The target is an NADH:flavin oxidoreductase/NADH oxidase from Bacillota, and the sequence used here may represent a single domain of it. The site spans helices and loops in the N-terminal part of the chain, together with a short stretch nearer the C-terminus. It presents aromatic and aliphatic side chains, acidic residues and exposed backbone.

Target sequence: MFEGKAELGKNVVVVGGGDVGVEVAMYIGEIGTLTADELRFMMIYKTEPYEKLQQLLNHGVHNVAIVEMGKKFAPDINPGSRWSIIARTKQLGTKMLKETKVLEITKEGVVVENAEGVQTLPADTVVIAAGAKPNNDMYEQLVGKVKQVDCIGDAVKVARIPDAVESAYKLAASI

The starting design, a 66-residue minibinder with two helices: SEKLKEALQYFKKFMKREEDRLRELKKNSKNGKSFARIFVEDLRYRMPRFKRAFKKVIKQELEESQ

Modelled complex:
Amino acid sequence: MFEGKAELGKNVVVVGGGDVGVEVAMYIGEIGTLTADELRFMMIYKTEPYEKLQQLLNHGVHNVAIVEMGKKFAPDINPGSRWSIIARTKQLGTKMLKETKVLEITKEGVVVENAEGVQTLPADTVVIAAGAKPNNDMYEQLVGKVKQVDCIGDAVKVARIPDAVESAYKLAASI
Amino acid sequence: SEKLKEALQYFKKFMKREEDRLRELKKNSKNGKSFARIFVEDLRYRMPRFKRAFKKVIKQELEESQ
């Protein structure tokens, strides 16, 4: 859509629950929600029904899941910030799966395994969020086995965003 | 009218905050380009929605002027 490439699909699975992964999952989950400024404006001027405002506060346009092999999400973030980021991510309805290993990425989704067994997470987009150095074994296995890996974070981004952002601002300013 | 002036100020504040947020994303993170892309995708939903809300305020003022 923007620049015609790398548009996020409806179902997004984030692989890697480090600091970057959780932040990416939260921001993707927030796409399409209301900001505080929008909420205030719409409530003050009564431009939308209250029920619609409630729906938009915590329901974005994507279904998001994040998978972390370890025991904790975002272990390196300051504890206070970590708590609020995790709380917001859960509030958005993001599935947060810790102690969960990615086995395979298929056309139907991401096959994962944990203590409860094997399940398939629906995925139109898979985001590898492995920081500056991906977890070499898992990242290399995923890249070699699948065609639909889309890497965000310190992985290569194909589409540049500056022109799309300027166009969006120019459109918004045309009121 | 005073109502329309207030609504415009909210819109201007919204635009400035989104611009400032994008600027910070670009400057302050090695992953800022990726987050800026997410920000632009989010803006695609917010801008039309906010414009429709502002147009409703205009309609309310026209109806009240009768």

Structures and effects on binding alike come from computer modelling, and none is measured. Each variant is made from the best design so far and compared with it, and swaps are carried forward only where stated.

## Variant 1: Glu41→Ala

Binder Glu41, in helix 2, grazes target Ala6, Glu7, Leu8 and Ile31. Replacing it with alanine leaves predicted binding about the same. The alanine keeps only a faint contact with target Ile31, and the binder shifts, rearranging contacts along helix 1. The glutamate apparently contributes little.

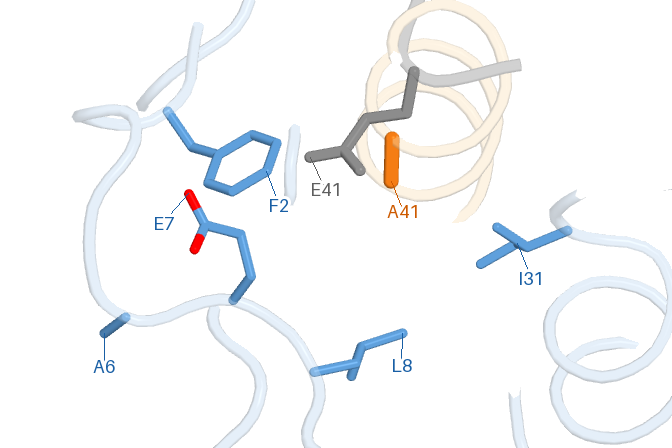
Glu41→Ala near target Ala6, Glu7, Leu8 and Ile31, with the old side chain in gray, the new one in orange and target residues in blue. Each close-up shows one of several predicted models, with close polar atoms joined by dashes; some don't hold up in repeat predictions, and the text doesn't count them.

## Variant 2: Ile38→Val

Binder Ile38, in helix 2, sits against a hydrophobic patch formed by target Tyr27, Ile28 and Ile31. The valine variant performs on a par with the starting design in silico. Although the binder moves, valine reaches the same residues, suggesting that a branched side chain one carbon smaller still covers the patch adequately.

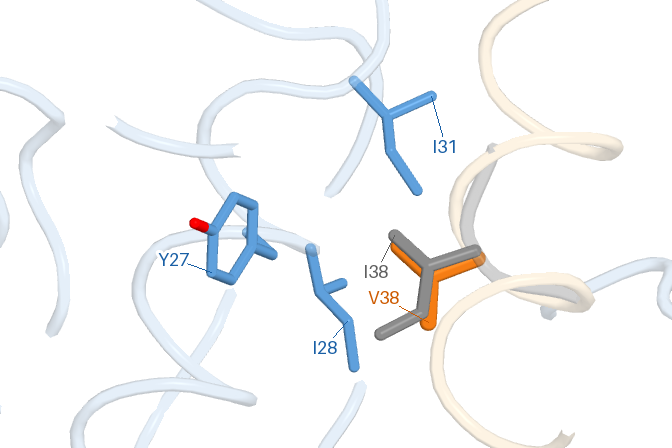
Ile38→Val beside target Tyr27, Ile28 and Ile31, with the old binder superimposed on the new pose.

## Variant 3: Arg49→Ser

Binder Arg49, in helix 2, hydrogen-bonds to the backbone of target Gly32 and Thr33, forms a salt bridge with Glu38 and rests against Leu34 and Met42. The swap to serine is predicted to diminish binding. The variant cannot be placed reliably on the target. Serine is short and uncharged, so it probably cannot link the loop backbone to the nearby carboxylate as arginine does.

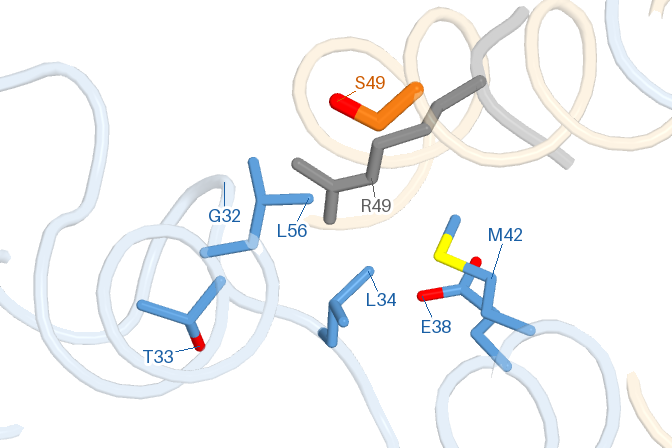
Arg49→Ser with target Gly32, Thr33, Leu34, Glu38 and Met42.

## Variant 4: Leu22→Ile

In helix 1, binder Leu22 contacts target Val165. Isoleucine makes no appreciable difference to computed binding. It only brushes target Ile161, while binder Met15 and Glu19 lose their packing against target Ala172 and Tyr169, respectively. These contacts with the target's C-terminal region appear dispensable.

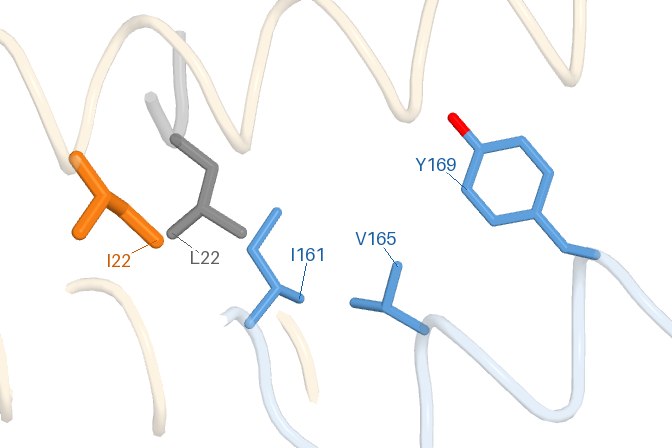
Leu22→Ile near target Ile161, Val165 and Tyr169.

## Variant 5: Lys51→His

Binder Lys51, in helix 2, has no persistent partner on the target. With histidine here, predicted binding is essentially unchanged. The ring meets target Leu171 and binder Ile58 reaches target Ile175, but binder Arg46 loses its salt bridge to target Glu38 and binder Met15 leaves target Ala172. The gains and losses may offset each other.

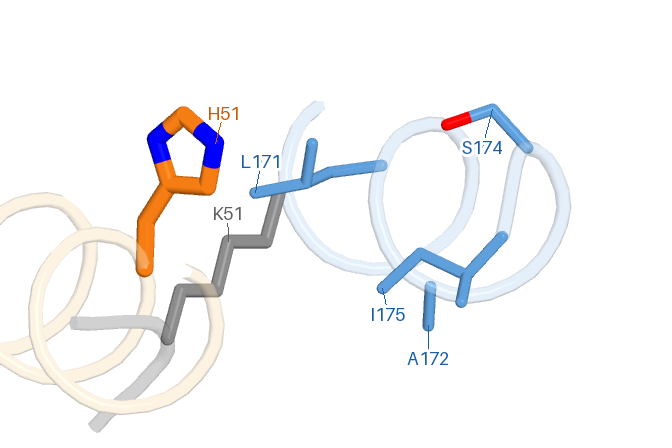
Lys51→His near target Leu171, Ala172 and Ile175.

## Variant 6: Glu41→Phe

This swap puts an aromatic ring in place of binder Glu41, which lightly touches target Ala6, Glu7, Leu8 and Ile31. The variant roughly matches the starting design in silico. Phenylalanine settles against target Ala6 and Leu8, and some contacts elsewhere are exchanged. Since neither alanine nor phenylalanine changes the outcome, this position is probably peripheral.

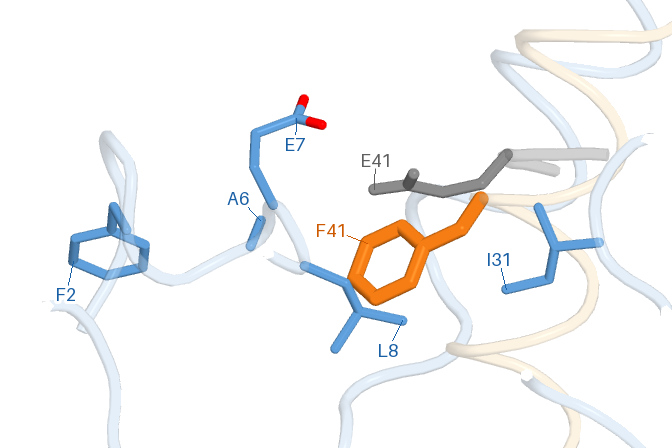
Glu41→Phe beside target Phe2, Ala6 and Leu8.

## Variant 7: Lys51→Glu

Here the charge is reversed at binder Lys51, which makes no lasting target contact. Modelled binding stays about level. The glutamate touches target Ala168 in a shifted pose, and binder Tyr10 trades target Ile44 and Tyr45 for Asp37. With lysine, histidine and glutamate faring alike, charge seems unimportant at this position.

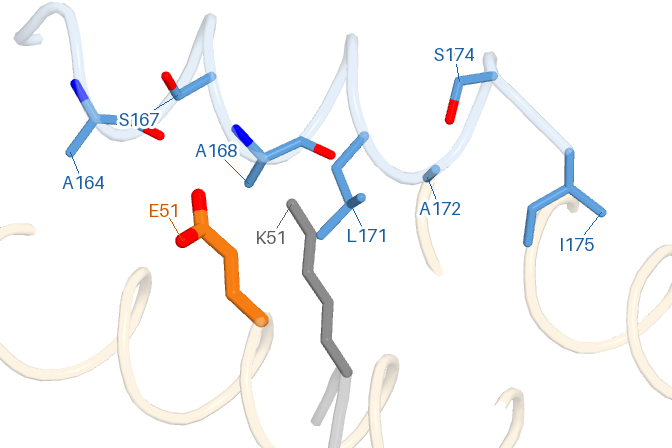
Lys51→Glu near target Ala168, Leu171 and Ala172.

## Variant 8: Phe39→Arg

Binder Phe39, in helix 2, lies against target Tyr169. The arginine variant outperforms the starting design in silico and becomes the best design so far. Arginine itself only skims target Tyr27, but the binder repositions. Its Tyr10 and Gln60 gain hydrogen bonds to the backbone of target Asp37 and Lys46, respectively, and its Phe14 reaches Asp37. Binder Tyr10 also leaves target Ile44 and Tyr45, and binder Met15 leaves target Ala172.

The benefit may come from this overall reseating. The change at binder Tyr10 is unlikely to suffice, since it also occurs in variant 7.

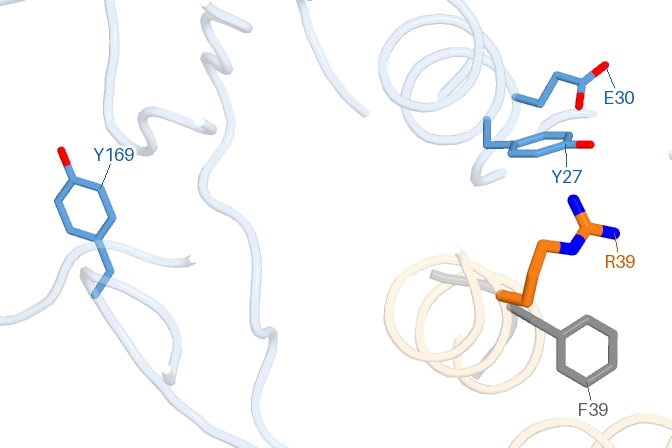
Phe39→Arg with target Tyr27, Glu30 and Tyr169.

## Variant 9: Arg46→Gln

Binder Arg46, in helix 2, hydrogen-bonds to the backbone of target Thr33, lies along Thr35 and Glu38, and forms a salt bridge with the latter. Glutamine is predicted to leave binding much as it was. The pose shifts, and of these contacts only the packing against target Glu38 remains. This design seems able to absorb the loss, perhaps because binder Arg49 can pair with the same carboxylate.

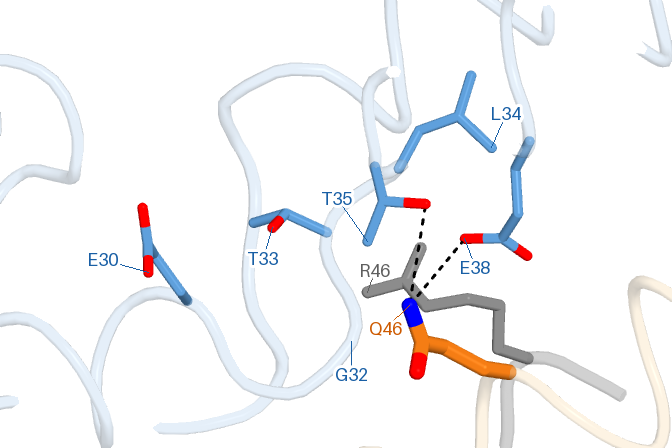
Arg46→Gln beside target Thr33, Thr35 and Glu38.

## Variant 10: Tyr45→Met

In the best design so far, binder Tyr45 of helix 2 contacts target Val61. Swapping it for methionine has little effect on computed binding. Methionine keeps that contact and adds target Ile31, which suggests that neither the ring nor its hydroxyl is required.

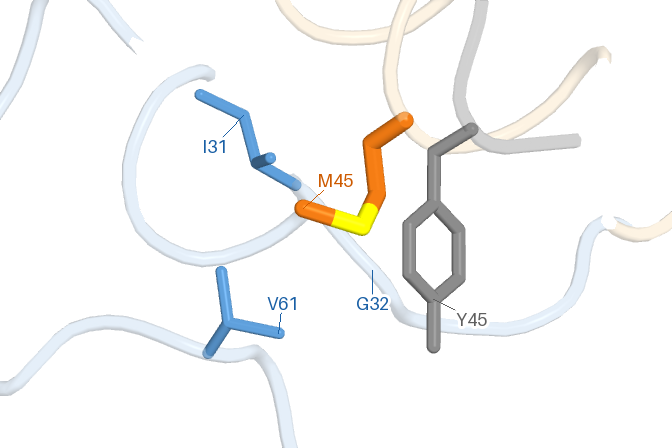
Binder Tyr45→Met near target Ile31, Gly32 and Val61.

## Variant 11: Phe35→Met + Phe50→Ile

Both swaps replace rings in helix 2: binder Phe35 rests on target Val24 and Tyr27, and binder Phe50 on target Glu38 and Phe41. Together they are predicted to diminish binding. The methionine retains only target Tyr27 and the isoleucine only target Glu38, although binder Glu41 picks up target Leu8. Reduced hydrophobic coverage is a plausible cause, but the effects of the two swaps cannot be separated.

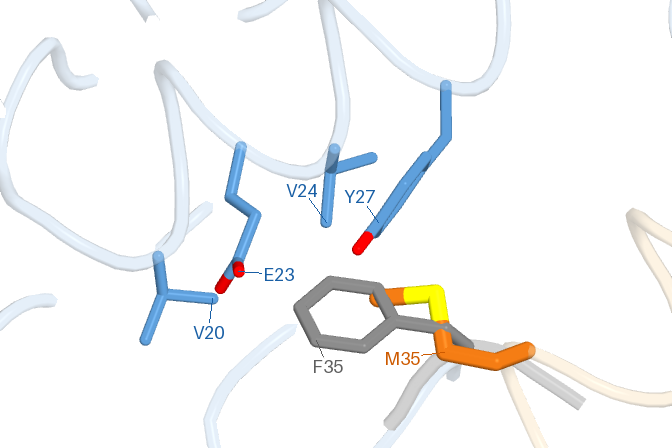
Phe35→Met beside target Glu23, Val24 and Tyr27.

## Variant 12: Lys26→Val

Binder Lys26, in helix 1, does not consistently touch the target. The valine variant underperforms in silico. Valine makes marginal contact with target Val158, and the binder shifts. Helix 1 gains some packing, while binder Ala53 leaves target Met42 and binder Gln60 loses its hydrogen bond to the backbone of target Lys46. Valine's low helix propensity may alter the binder's shape enough to disturb these distant contacts.

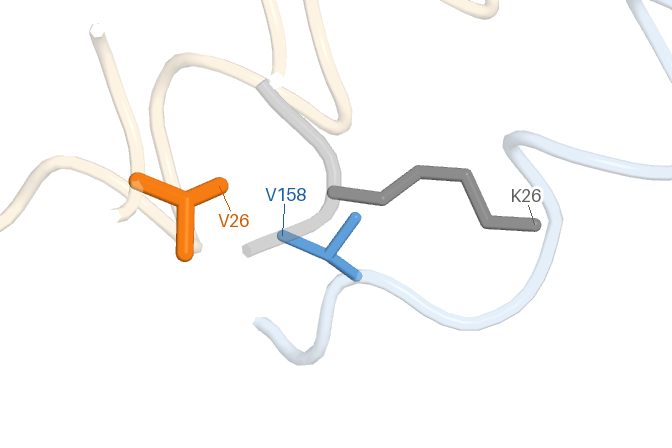
Lys26→Val near target Val158, with the old binder superimposed on the new pose.

## Variant 13: Phe35→Tyr + Tyr45→Val

Binder Phe35 contacts target Val24 and Tyr27, and binder Tyr45 contacts target Val61. This pair of swaps is predicted to boost binding, and both are carried forward with Phe39→Arg. The new tyrosine preserves the ring's contacts, while valine touches target Gly32 as well as Val61. A compact side chain may fit the target loop more closely, and the added hydroxyl could serve target Glu23 nearby. Neither swap is tested alone, so the gain belongs to the pair.

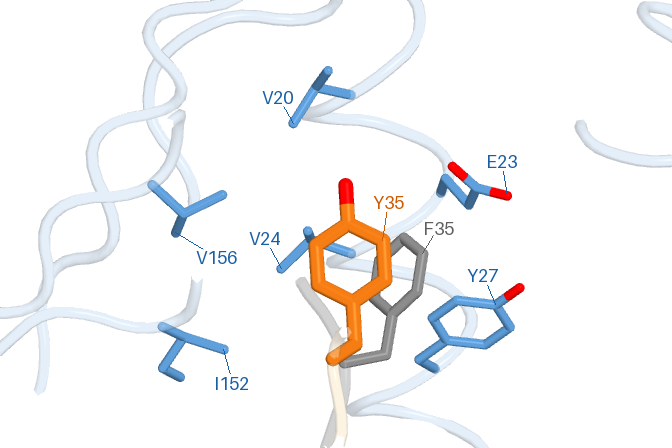
Phe35→Tyr with target Glu23, Val24, Tyr27 and Ile152.

## Variant 14: Asp42→Leu + Arg49→Leu

In helix 2, binder Asp42 touches target Ile31 and hydrogen-bonds to the backbone of Gly32. Binder Arg49 bonds to the backbone of target Gly32 and Thr33 and pairs with Glu38. With leucine at both positions, the variant underperforms by a wide margin in silico. No dependable binding arrangement emerges. Leucine side chains form neither hydrogen bonds nor salt bridges, so the hold on this loop is probably lost. This agrees with variant 3, although the share due to binder Asp42 is unknown.

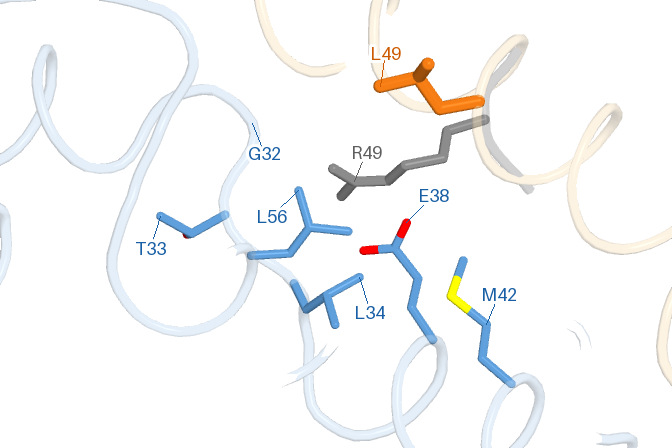
Arg49→Leu near target Gly32, Thr33 and Glu38, with the variant superimposed on the earlier design's pose.

## Variant 15: Tyr10→Phe

Binder Tyr10, in helix 1, hydrogen-bonds to the backbone of target Asp37 and leans on Arg40 and Phe41. The phenylalanine variant outperforms the best design so far in silico and takes its place. The hydrogen bond is gone, and the ring now lies against target Asp37, Arg40 and Phe41. The hydroxyl may have cost more to desolvate than its bond returned, or it may have hindered close packing.

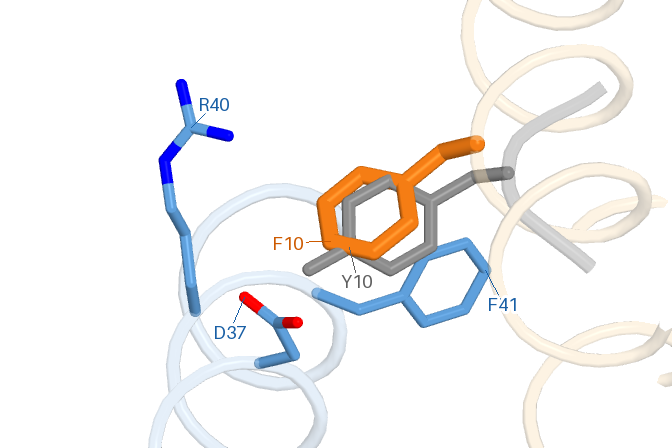
Tyr10→Phe beside target Asp37, Arg40 and Phe41.

## Variant 16: Arg46→Gln

This swap recurs in a design that has since acquired Phe35→Tyr + Tyr45→Val + Tyr10→Phe. Here binder Arg46 lies along target Thr35 and Glu38 and forms a salt bridge with Glu38. Glutamine is predicted to diminish binding sharply. As in variant 9, the binder moves and the new residue keeps only packing against target Glu38. The newer design may depend more on the salt bridge, but the contacts alone do not explain the different outcomes.

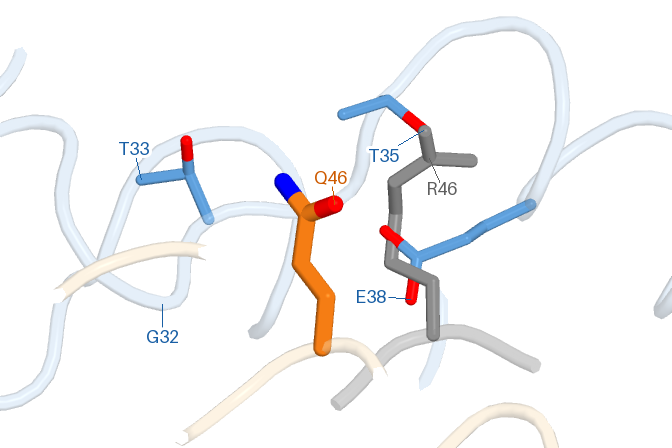
Arg46→Gln with target Gly32, Thr33, Thr35 and Glu38.

## Variant 17: Leu25→Val

Binder Leu25, in helix 1, has no regular contact with the target. In silico, the valine variant underperforms severely. Valine makes no steady contact either, but the pose changes. Binder Ala7 loses its backbone hydrogen bond to target Tyr45, while binder Tyr35 and Val45 gain packing against target Val24 and Ile31, respectively. These small changes hardly account for the drop; the β-branched residue may weaken helix 1 or its fit against helix 2.

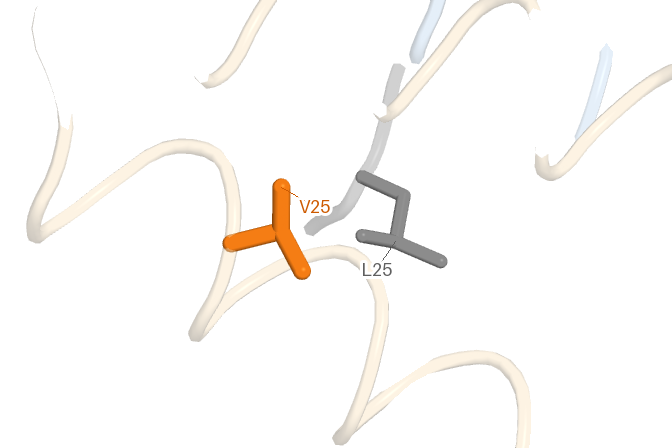
Leu25→Val, with the old binder superimposed on the new pose and no target residue close enough to draw.

## Variant 18: Val40→Arg

In the best design so far, binder Val40 of helix 2 lacks a stable target contact. The swap to arginine is predicted to diminish binding greatly. Arginine finds no lasting partner, the binder shifts, and binder Arg17 gains packing against target Asp37. The contacts offer no clear explanation, though a long, charged side chain may be hard to accommodate in the earlier orientation.

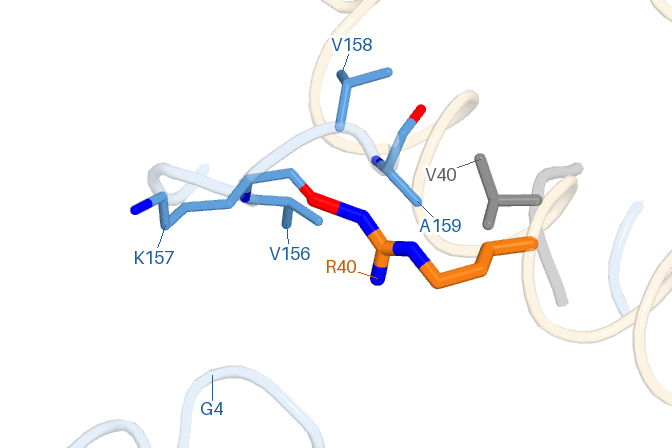
Binder Val40→Arg near target Val156, Lys157 and Val158, with the old binder superimposed on the new pose.

## Final design

The best design overall is variant 15, which carries Tyr10→Phe + Phe35→Tyr + Phe39→Arg + Tyr45→Val. It far outperforms the starting design in silico, and its interface is predicted with confidence.

Final sequence: SEKLKEALQFFKKFMKREEDRLRELKKNSKNGKSYARIRVEDLRVRMPRFKRAFKKVIKQELEESQ

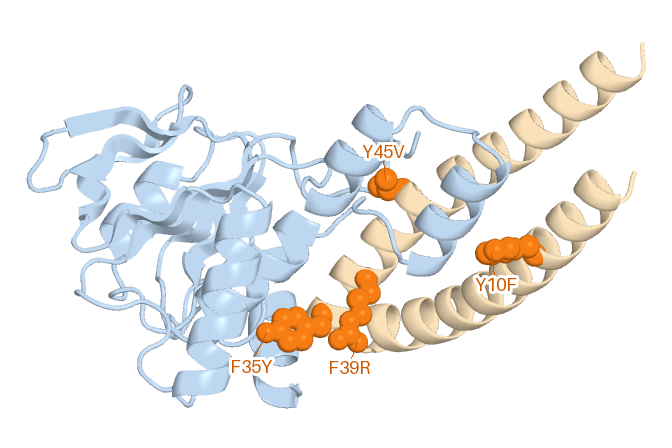
The final complex, with the target in pale blue, the binder in pale orange and side chains that differ from the start as orange spheres.

## What the target wants from a binder

The predictions favor a polar center facing target Gly32, Thr33 and Glu38. Arginine at binder position 49 has the clearest support, reaching both the loop backbone and the carboxylate. Binder Arg46 adds a salt bridge that appears important in the final design, and binder Asp42 bonds to the same loop, although it is never tested alone.

Hydrophobic packing is favored on either side. Binder Phe10, Phe50 and Phe54, along with Ala7, Ala53 and Val57, surround target Phe41, and phenylalanine is preferred over tyrosine at position 10. On the other side, isoleucine or valine at binder position 38 covers target Tyr27, Ile28 and Ile31. Binder Tyr35, favored together with Val45, rests on target Tyr27 and hydrogen-bonds to Glu23 in the final model. At the edges, binder Arg17, Arg37 and Lys56 pair with target Asp37, Glu7 and Glu48, respectively, though no swap probes these bridges.

Binder positions 41 and 51 tolerate varied side chains in the starting design, and position 39 does better with arginine than phenylalanine. The early contacts around target Tyr169 are absent from the final interface and seem unnecessary.

The predictions disfavor shortening or neutralizing the central arginines of the final design, removing the rings at binder positions 35 and 50 together, and introducing valine at 25 or 26 or arginine at 40. Residues with no steady target contact can therefore still matter, and a swap tolerated in one design may be costly in the next.